# Reshaping an antibody against a YkoF-like domain

The target is a protein from Bacillota annotated as containing a putative thiamin/hydroxymethyl pyrimidine-binding YkoF domain. The antibody's site on it spans two helices, the loop after the first, and part of a strand.

Target sequence: MALLTAEVSLYPQKTTNASRIISDSLESLNRYNLQTNVGPISTMLQGTEEEVWAGLKALFDRAREKSEVSMVVTISNAAG

Starting antibody Fv: VH: EVKLQESGPSLVKPSQTLSLTCSVTGDVKQFKGWSWIRQFPGNRLEYMGFVSFRGSAEYNPSLKSRISITRDTSKNQYYLDLNSVTTEDTAVYYCANASLEYWGQGTTVTVSS VL: DIELTQSPATLSVTPGNSVSISCRASQSDDDEIFAKFFFWYQQKSHESPRLLIKYISKLESGIPSRFSGSGSGTDFTLSINSVETEDLAVYFCQQYTPDDVTFGGGTKLEIK

Computed backbone of the complex, before any changes:
């Protein structure tokens, strides 16, 4: 069973509500079978390939509903 | 391993609130949310909704006006309240983790006068 | 708003024969990532549902290899090669999207 790790940073643009947009968007991950670690500047996701890609897509989709957004992702299949 | 167990009344009168508890034991740290599902006579399954570890809930739109799913993380307990029940709410009620991999045994609830 | 229609509703089989159960979604998810969230469950009498197949075609740990899943778009299939008597159960498909979690109506597999 292959695991992926992703580090994601979300940058809402042209808004005074960036912090709330980020925290609300991160709630979209709760439905997926992911280990998540929310850090001060990025969030780490770990799970199966299917869950990680779906989590990333859901995160971006939730955020772009509320603002223009940039999302930076690093993905690794390296075992820890 | 994770174990889920439903508890609550087996008989509820129409117009009352159905209140159920899901107790979770074992390695609970890996799960970020818990769901309620019910199964009607005749086998049809209906997803009711879930609550996250942080207390955020999402509900089946058909139930949204009557349902509340909450949690007490200090007790590892997750709760279903369904208001204004009718005989059509008679079902077996299951709790499960959010990804629906682990299910409780189910508890039968009959709504009858 | 997705409905899942399973067919047949009931299936009778002699042990050793193979069967297929169909599940059709009323619409497909436009996003291929979310469309993969399609699952099959087995429910034996007096038990809760048991996950068999994840992500259309991946066997859950501990499930016999005679079970397999396939499909895409709106059409999905659970196959059981060389049915055994312990396979007597109701089988459910389930689809999960960001907006909806739905189950099929079930297919009862009977042993002749």

Heavy and light chain residues carry the prefixes H: and L:, and target residues have none. Numbering runs sequentially along each chain. Every structure and every statement about binding here comes from computation, with no experimental measurement behind it.

At the start, the heavy chain meets N30, R31 and N33, while the light chain covers R31, Y32 and the helix running from E50 through A58. Each variant is built on and compared with the reference, the best design so far.

## H:S99→R and L:Y55→R

With H:S99→R and L:Y55→R, predicted affinity falls sharply. L:Y55 packs against E50 and E51 and hydrogen bonds to E51; arginine instead forms salt bridges with both and a hydrogen bond to T48. In CDR-H3, H:R99 lies against R31, Y32 and N33, but H:F50 loses R31, H:S52 loses N30 and H:E101 loses N33. That disturbance, possibly from placing a long cation beside R31, may outweigh the gains.

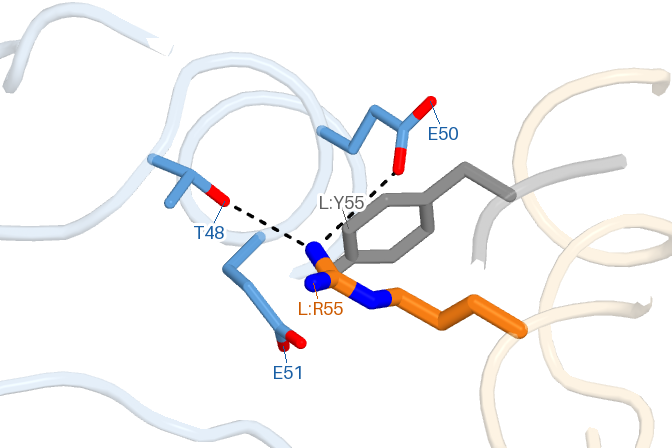
L:Y55→R beside T48, E50 and E51, with the old side chain gray, the new one orange and target residues blue. Dashes in these pictures mark polar contacts in a single prediction; the text counts only contacts that most of the models share.

## H:E101→A and L:F34→D

The variant carrying H:E101→A and L:F34→D ranks far worse, and its placement on the target is uncertain. Alanine cannot make H:E101's hydrogen bond to N33. Aspartate puts a charge where the L:F34 ring covers A54, K57 and A58, a largely nonpolar patch. Either loss could matter.

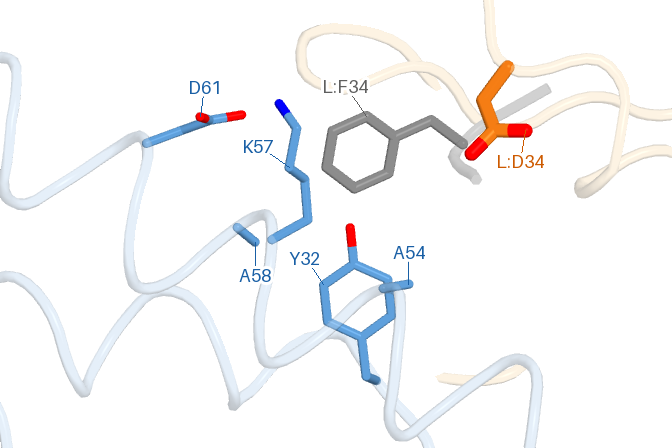
L:F34→D near A54, K57 and A58, with the variant laid onto the earlier design's pose.

## L:I33→V and L:F34→L

Pairing L:I33→V with L:F34→L is predicted to weaken binding greatly, leaving no reliable docked arrangement. In the reference, L:I33 rests on W53 and A54, next to L:F34. Both replacements stay hydrophobic but are smaller, which suggests that size and shape matter along this helix.

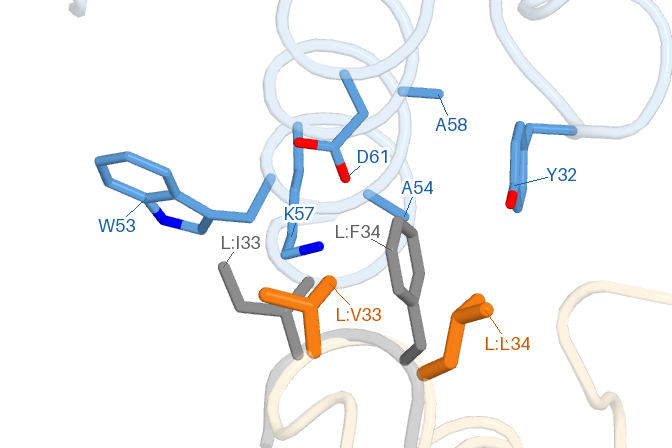
L:I33→V and L:F34→L near W53, A54, K57 and A58.

## L:F34→L and L:K36→Q

L:F34→L with L:K36→Q also ranks much worse, again without a trustworthy complex. L:K36 only grazes E50, although glutamine would give up any longer-range attraction to it. The recurring loss of the L:F34 ring is a plausible cause, but it is not tested alone.

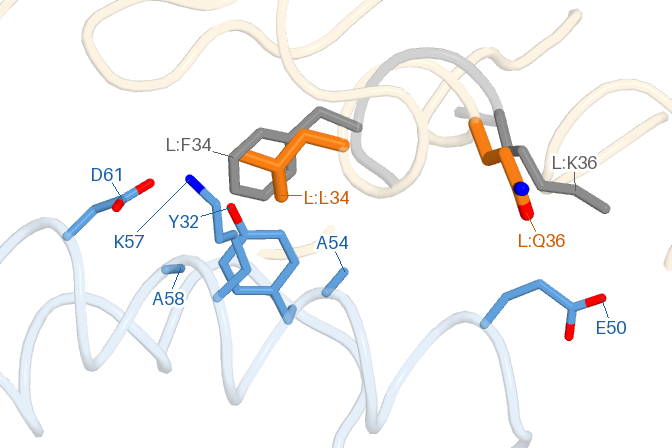
L:F34→L and L:K36→Q near E50, A54, K57 and A58.

## H:R54→I and L:P98→N

Predicted affinity drops steeply with H:R54→I and L:P98→N. H:R54 brushes N30 and V38, whereas isoleucine packs against E27. In CDR-L3, a faint contact with Y32 becomes a faint one with R31. These small shifts do not explain so large a fall.

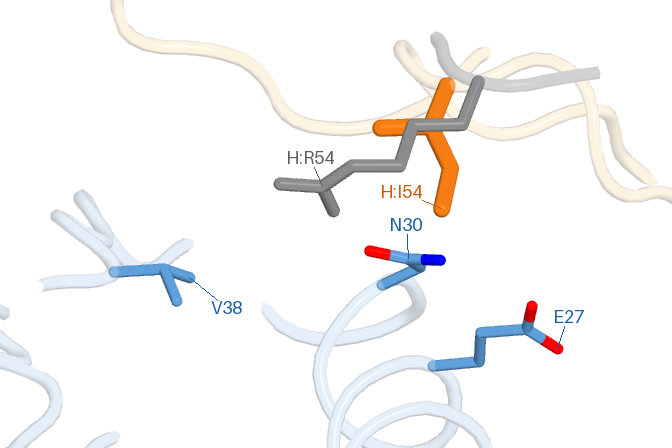
H:R54→I near E27, N30 and V38.

## H:K32→R and L:D31→E

The changes H:K32→R and L:D31→E rank far worse, and the antibody has no dependable position. H:K32 sits at the fringe of N30, L34 and T36, while L:D31 forms a salt bridge with K57. Both charges are preserved, so the longer side chains may simply fit poorly.

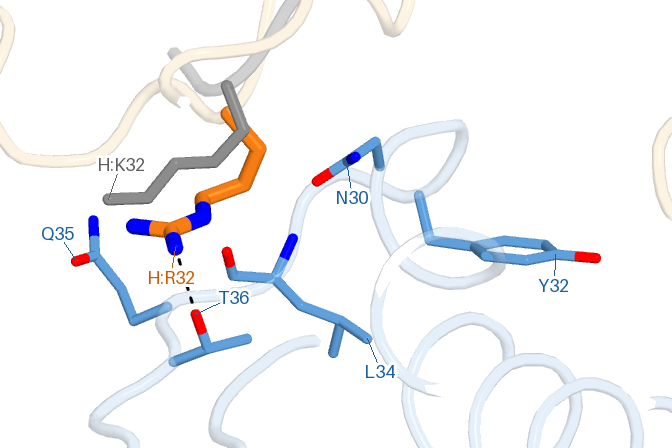
H:K32→R near N30, L34 and T36.

## L:I33→G and L:V101→E

With L:I33→G and L:V101→E, the antibody is predicted to bind far more weakly, and no convincing complex emerges. Glycine removes the side chain that covers W53 and A54 and may loosen CDR-L1. Glutamate might seem a good partner for R31, which L:V101 just reaches, but no rescue is evident.

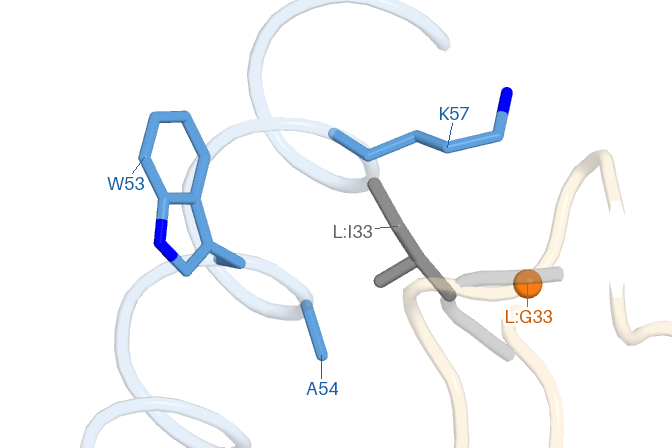
L:I33→G near W53, A54 and K57.

## H:K32→N and L:D29→I

Combining H:K32→N and L:D29→I gives a variant predicted to bind more tightly. Where lysine makes only glancing contacts, H:N32 packs against N30 and hydrogen bonds to the L34 backbone. A short, neutral amide seems to suit this loop's exposed backbone. Neither aspartate nor isoleucine at L:29 holds a steady target contact, though an indirect contribution is possible. Both changes enter the reference.

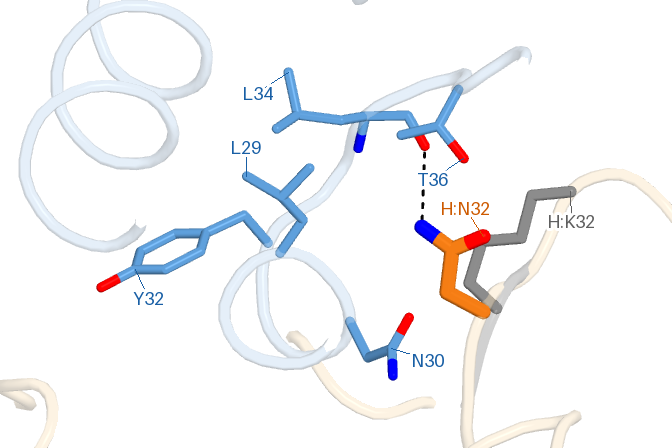
H:K32→N near N30, Y32 and L34.

## L:F34→I and L:K58→S

L:F34→I together with L:K58→S ranks worse. Isoleucine only skims Y32 and A54, giving up the ring's coverage of A54, K57 and A58. L:K58 is lightly engaged in this reference, and serine in its place packs against M1. L:D31 gains packing on K57 and L:Y55 on M1, apparently too little to compensate.

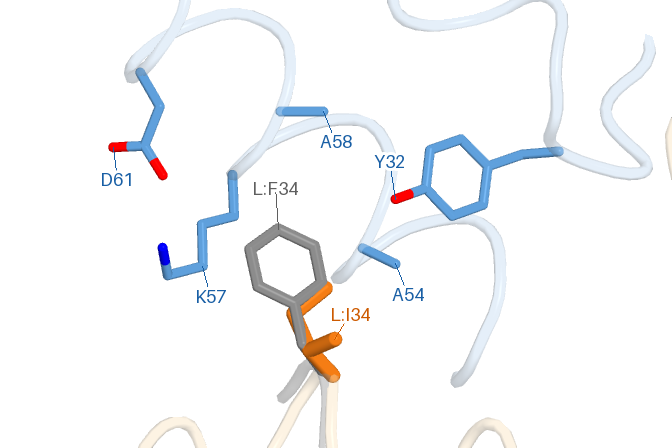
L:F34→I near Y32, A54, K57 and A58.

## L:Y55→T and L:P98→L

Predicted affinity falls a long way with L:Y55→T and L:P98→L. Threonine scarcely reaches E50, losing tyrosine's packing and its hydrogen bond to E51. Proline lies only loosely near R31 and Y32, while leucine packs on A58 and R62, with a backbone hydrogen bond to R62; L:D99 also gains a salt bridge there. New contacts need not make a better design, perhaps because the proline helps shape CDR-L3.

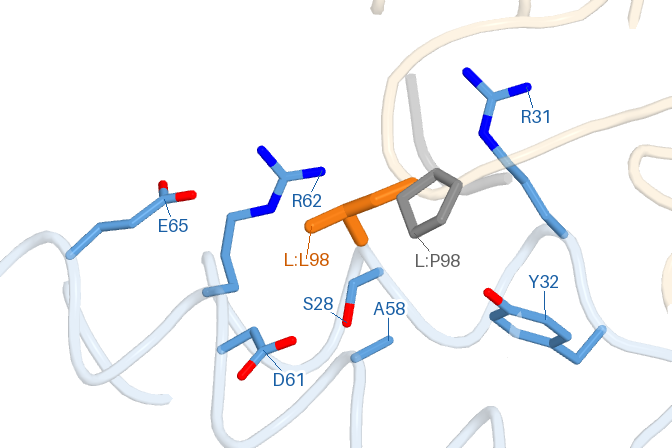
L:P98→L near R31, Y32, A58 and R62.

## L:F37→S and L:Y55→F

The pair L:F37→S and L:Y55→F ranks much worse. L:F37 spans Y32, E50, E51 and A54, whereas serine hardly meets Y32 and A54. L:F55 keeps its packing and reaches A54 but lacks the hydroxyl that bonds to E51. L:I33 also leaves W53 and A54, and L:F34 shifts from A54 toward W53, suggesting that L:F37 supports the whole hydrophobic cluster.

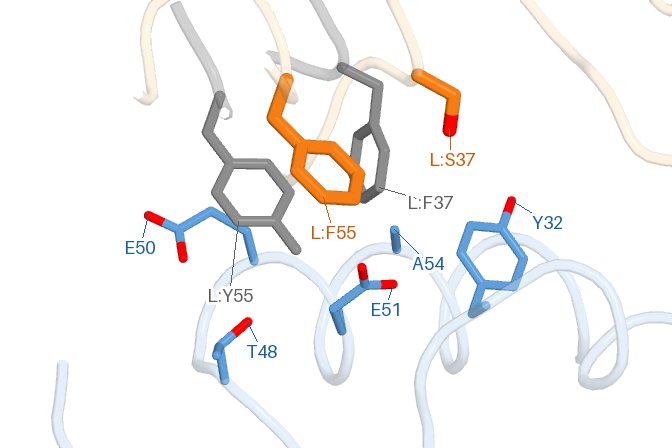
L:F37→S and L:Y55→F near Y32, E50, E51 and A54.

## H:S52→T and L:F34→L

A variant with H:S52→T and L:F34→L is predicted to bind much more weakly. Threonine keeps serine's contact with N30, but leucine leaves A54, K57 and A58 and merely grazes Y32. H:N32 loses its N30 packing and H:E101 its bond to N33. The result again points toward a need for the L:F34 ring.

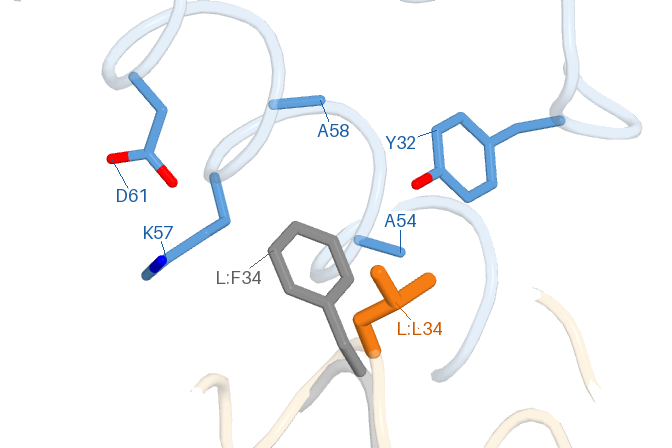
L:F34→L near Y32, A54, K57 and A58.

## H:A98→H and L:Y55→K

Introducing H:A98→H and L:Y55→K lowers predicted affinity greatly. Histidine packs on R31, which alanine only brushes. Lysine retains tyrosine's packing on E50 and E51, forms a salt bridge with E51 and hydrogen bonds to T48. The contacts look favorable and do not account for the outcome. As with arginine, a positive charge at L:55 is no guarantee of improvement.

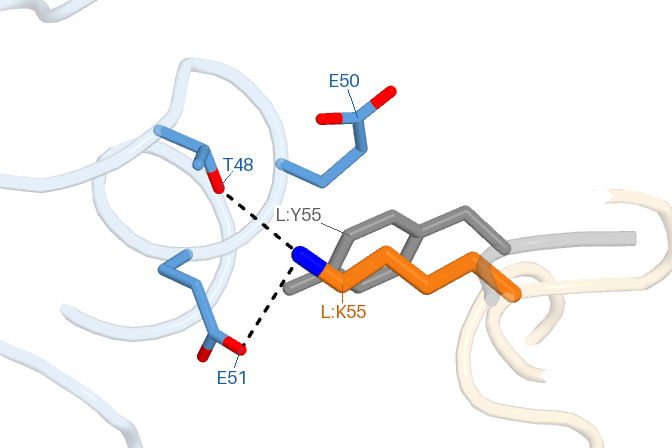
L:Y55→K beside T48, E50 and E51.

## L:D100→S and L:V101→T

With L:D100→S and L:V101→T, predicted affinity rises. Threonine is close to valine in shape, and its hydroxyl turns a marginal contact with R31 into a hydrogen bond. R31 loses its salt bridge with H:E58 but gains hydrogen bonds from framework residue H:Y47, which also packs against it, and from the H:A98 backbone. This snugger setting may explain the gain. L:100 has no steady target contact before or after, so its share is unknown. The reference takes both changes.

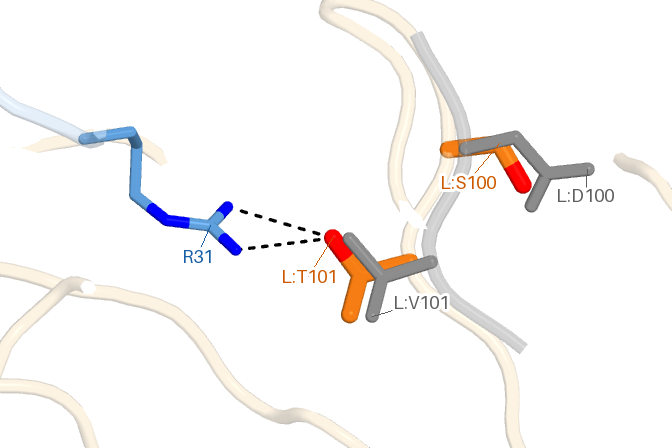
L:D100→S and L:V101→T near R31.

## H:Q30→L and H:F50→A

H:Q30→L with H:F50→A ranks worse. The backbone hydrogen bond from H:30 to Q35 disappears, and alanine cannot reach N30 and R31 as the H:F50 ring does. The bonds from H:Y47 to R31 and from H:N32 to the Y32 backbone also go. The grip on this loop appears to loosen, despite new packing by H:S56 on E27.

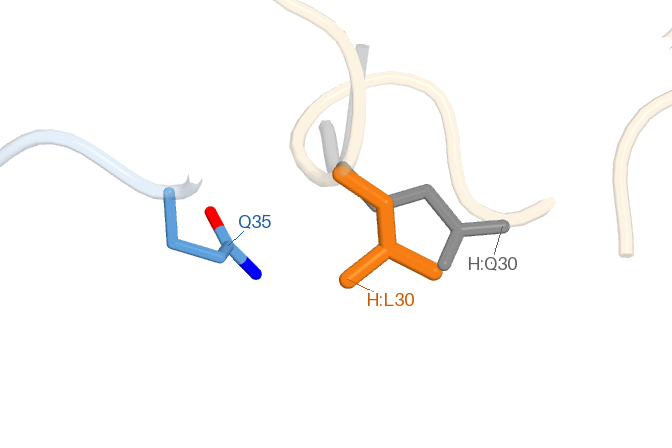
H:Q30→L beside Q35.

## L:Y55→I and L:Y96→F

Predicted affinity is essentially unchanged by L:Y55→I and L:Y96→F, so the reference stays. Phenylalanine preserves the packing on R31 and Y32. Isoleucine keeps E50 but loses M1 and E51, including the hydrogen bond. That bond therefore looks dispensable here, and its loss is an unlikely sole explanation for the earlier results at L:55.

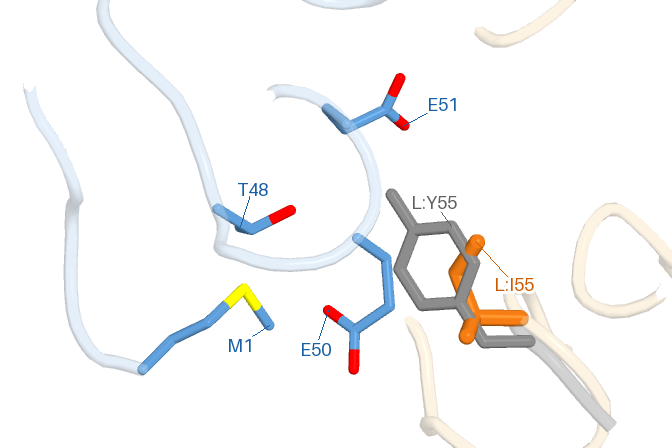
L:Y55→I near M1, E50 and E51.

## H:F50→S and L:D31→V

The variant with H:F50→S and L:D31→V ranks far worse and cannot be placed with confidence. Serine removes the ring lying against N30 and R31, and valine cannot form the salt bridge with K57. Weakening both chains' hold at once probably costs too much.

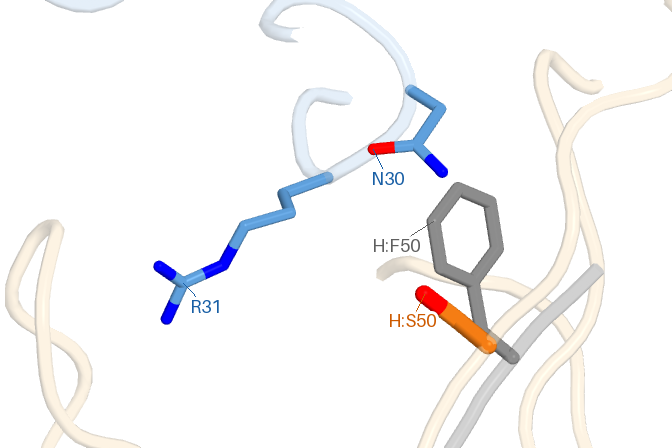
H:F50→S near N30 and R31.

## H:A98→L and L:Y96→S

H:A98→L plus L:Y96→S ranks about level with the reference and is not kept. Leucine trades alanine's packing and backbone bond to R31 for light contacts from N30 through N33. Serine loses the packing on R31 and Y32, and H:Y47 loses its bond to R31. H:N32 shifts toward L34 and Q35, and the H:K29 backbone bonds to Q35, which may offset these losses.

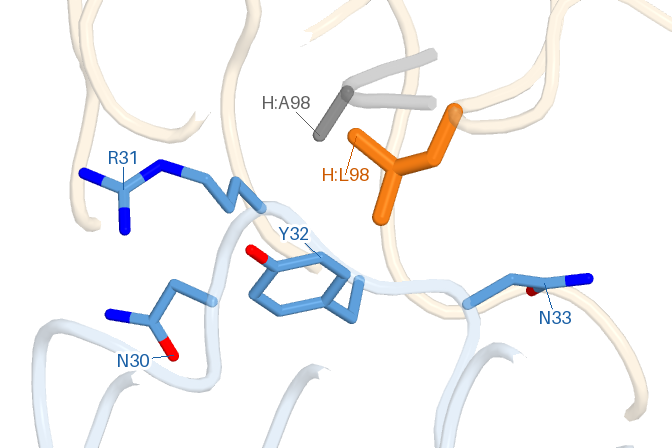
H:A98→L near N30, R31, Y32 and N33.

## The resulting design

The best design carries H:K32→N, L:D29→I, L:D100→S and L:V101→T. It ranks far better than the start, and its interface is predicted with confidence.

Final antibody Fv: VH: EVKLQESGPSLVKPSQTLSLTCSVTGDVKQFNGWSWIRQFPGNRLEYMGFVSFRGSAEYNPSLKSRISITRDTSKNQYYLDLNSVTTEDTAVYYCANASLEYWGQGTTVTVSS VL: DIELTQSPATLSVTPGNSVSISCRASQSIDDEIFAKFFFWYQQKSHESPRLLIKYISKLESGIPSRFSGSGSGTDFTLSINSVETEDLAVYFCQQYTPDSTTFGGGTKLEIK

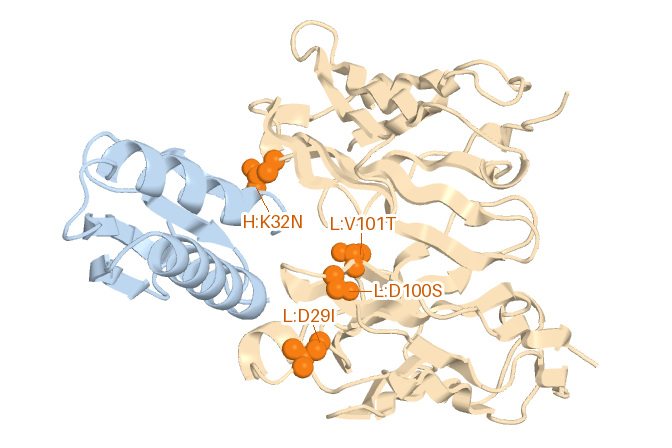
The final complex, with the target pale blue, the antibody pale orange and side chains that differ from the start as orange spheres.

## What this target wants from a binder

Along the helix from E50 to A58, the predictions favor large hydrophobic side chains: L:I33 on W53 and A54, L:F34 across A54, K57 and A58, and L:F37 reaching over to Y32. Salt bridges flank this cluster, from L:D31 to K57 and from L:K58 to E50.

Around the loop from N30 to L34, they favor compact, neutral hydrogen-bonding groups backed by aromatic rings. H:N32 binds the backbone, while L:T101, H:Y47, H:F50 and the H:A98 backbone surround R31. H:E101 bonds to N33, and H:E58 ends up paired with R62. There appears to be some freedom at L:96 and H:98, and L:55 tolerates isoleucine in one pairing.

The predictions argue against shrinking L:I33, L:F34, L:F37 or H:F50, replacing L:D31 or L:P98, and putting a cation at L:55 merely because glutamates are nearby. Because every change comes with a partner, these preferences for individual positions remain inferences.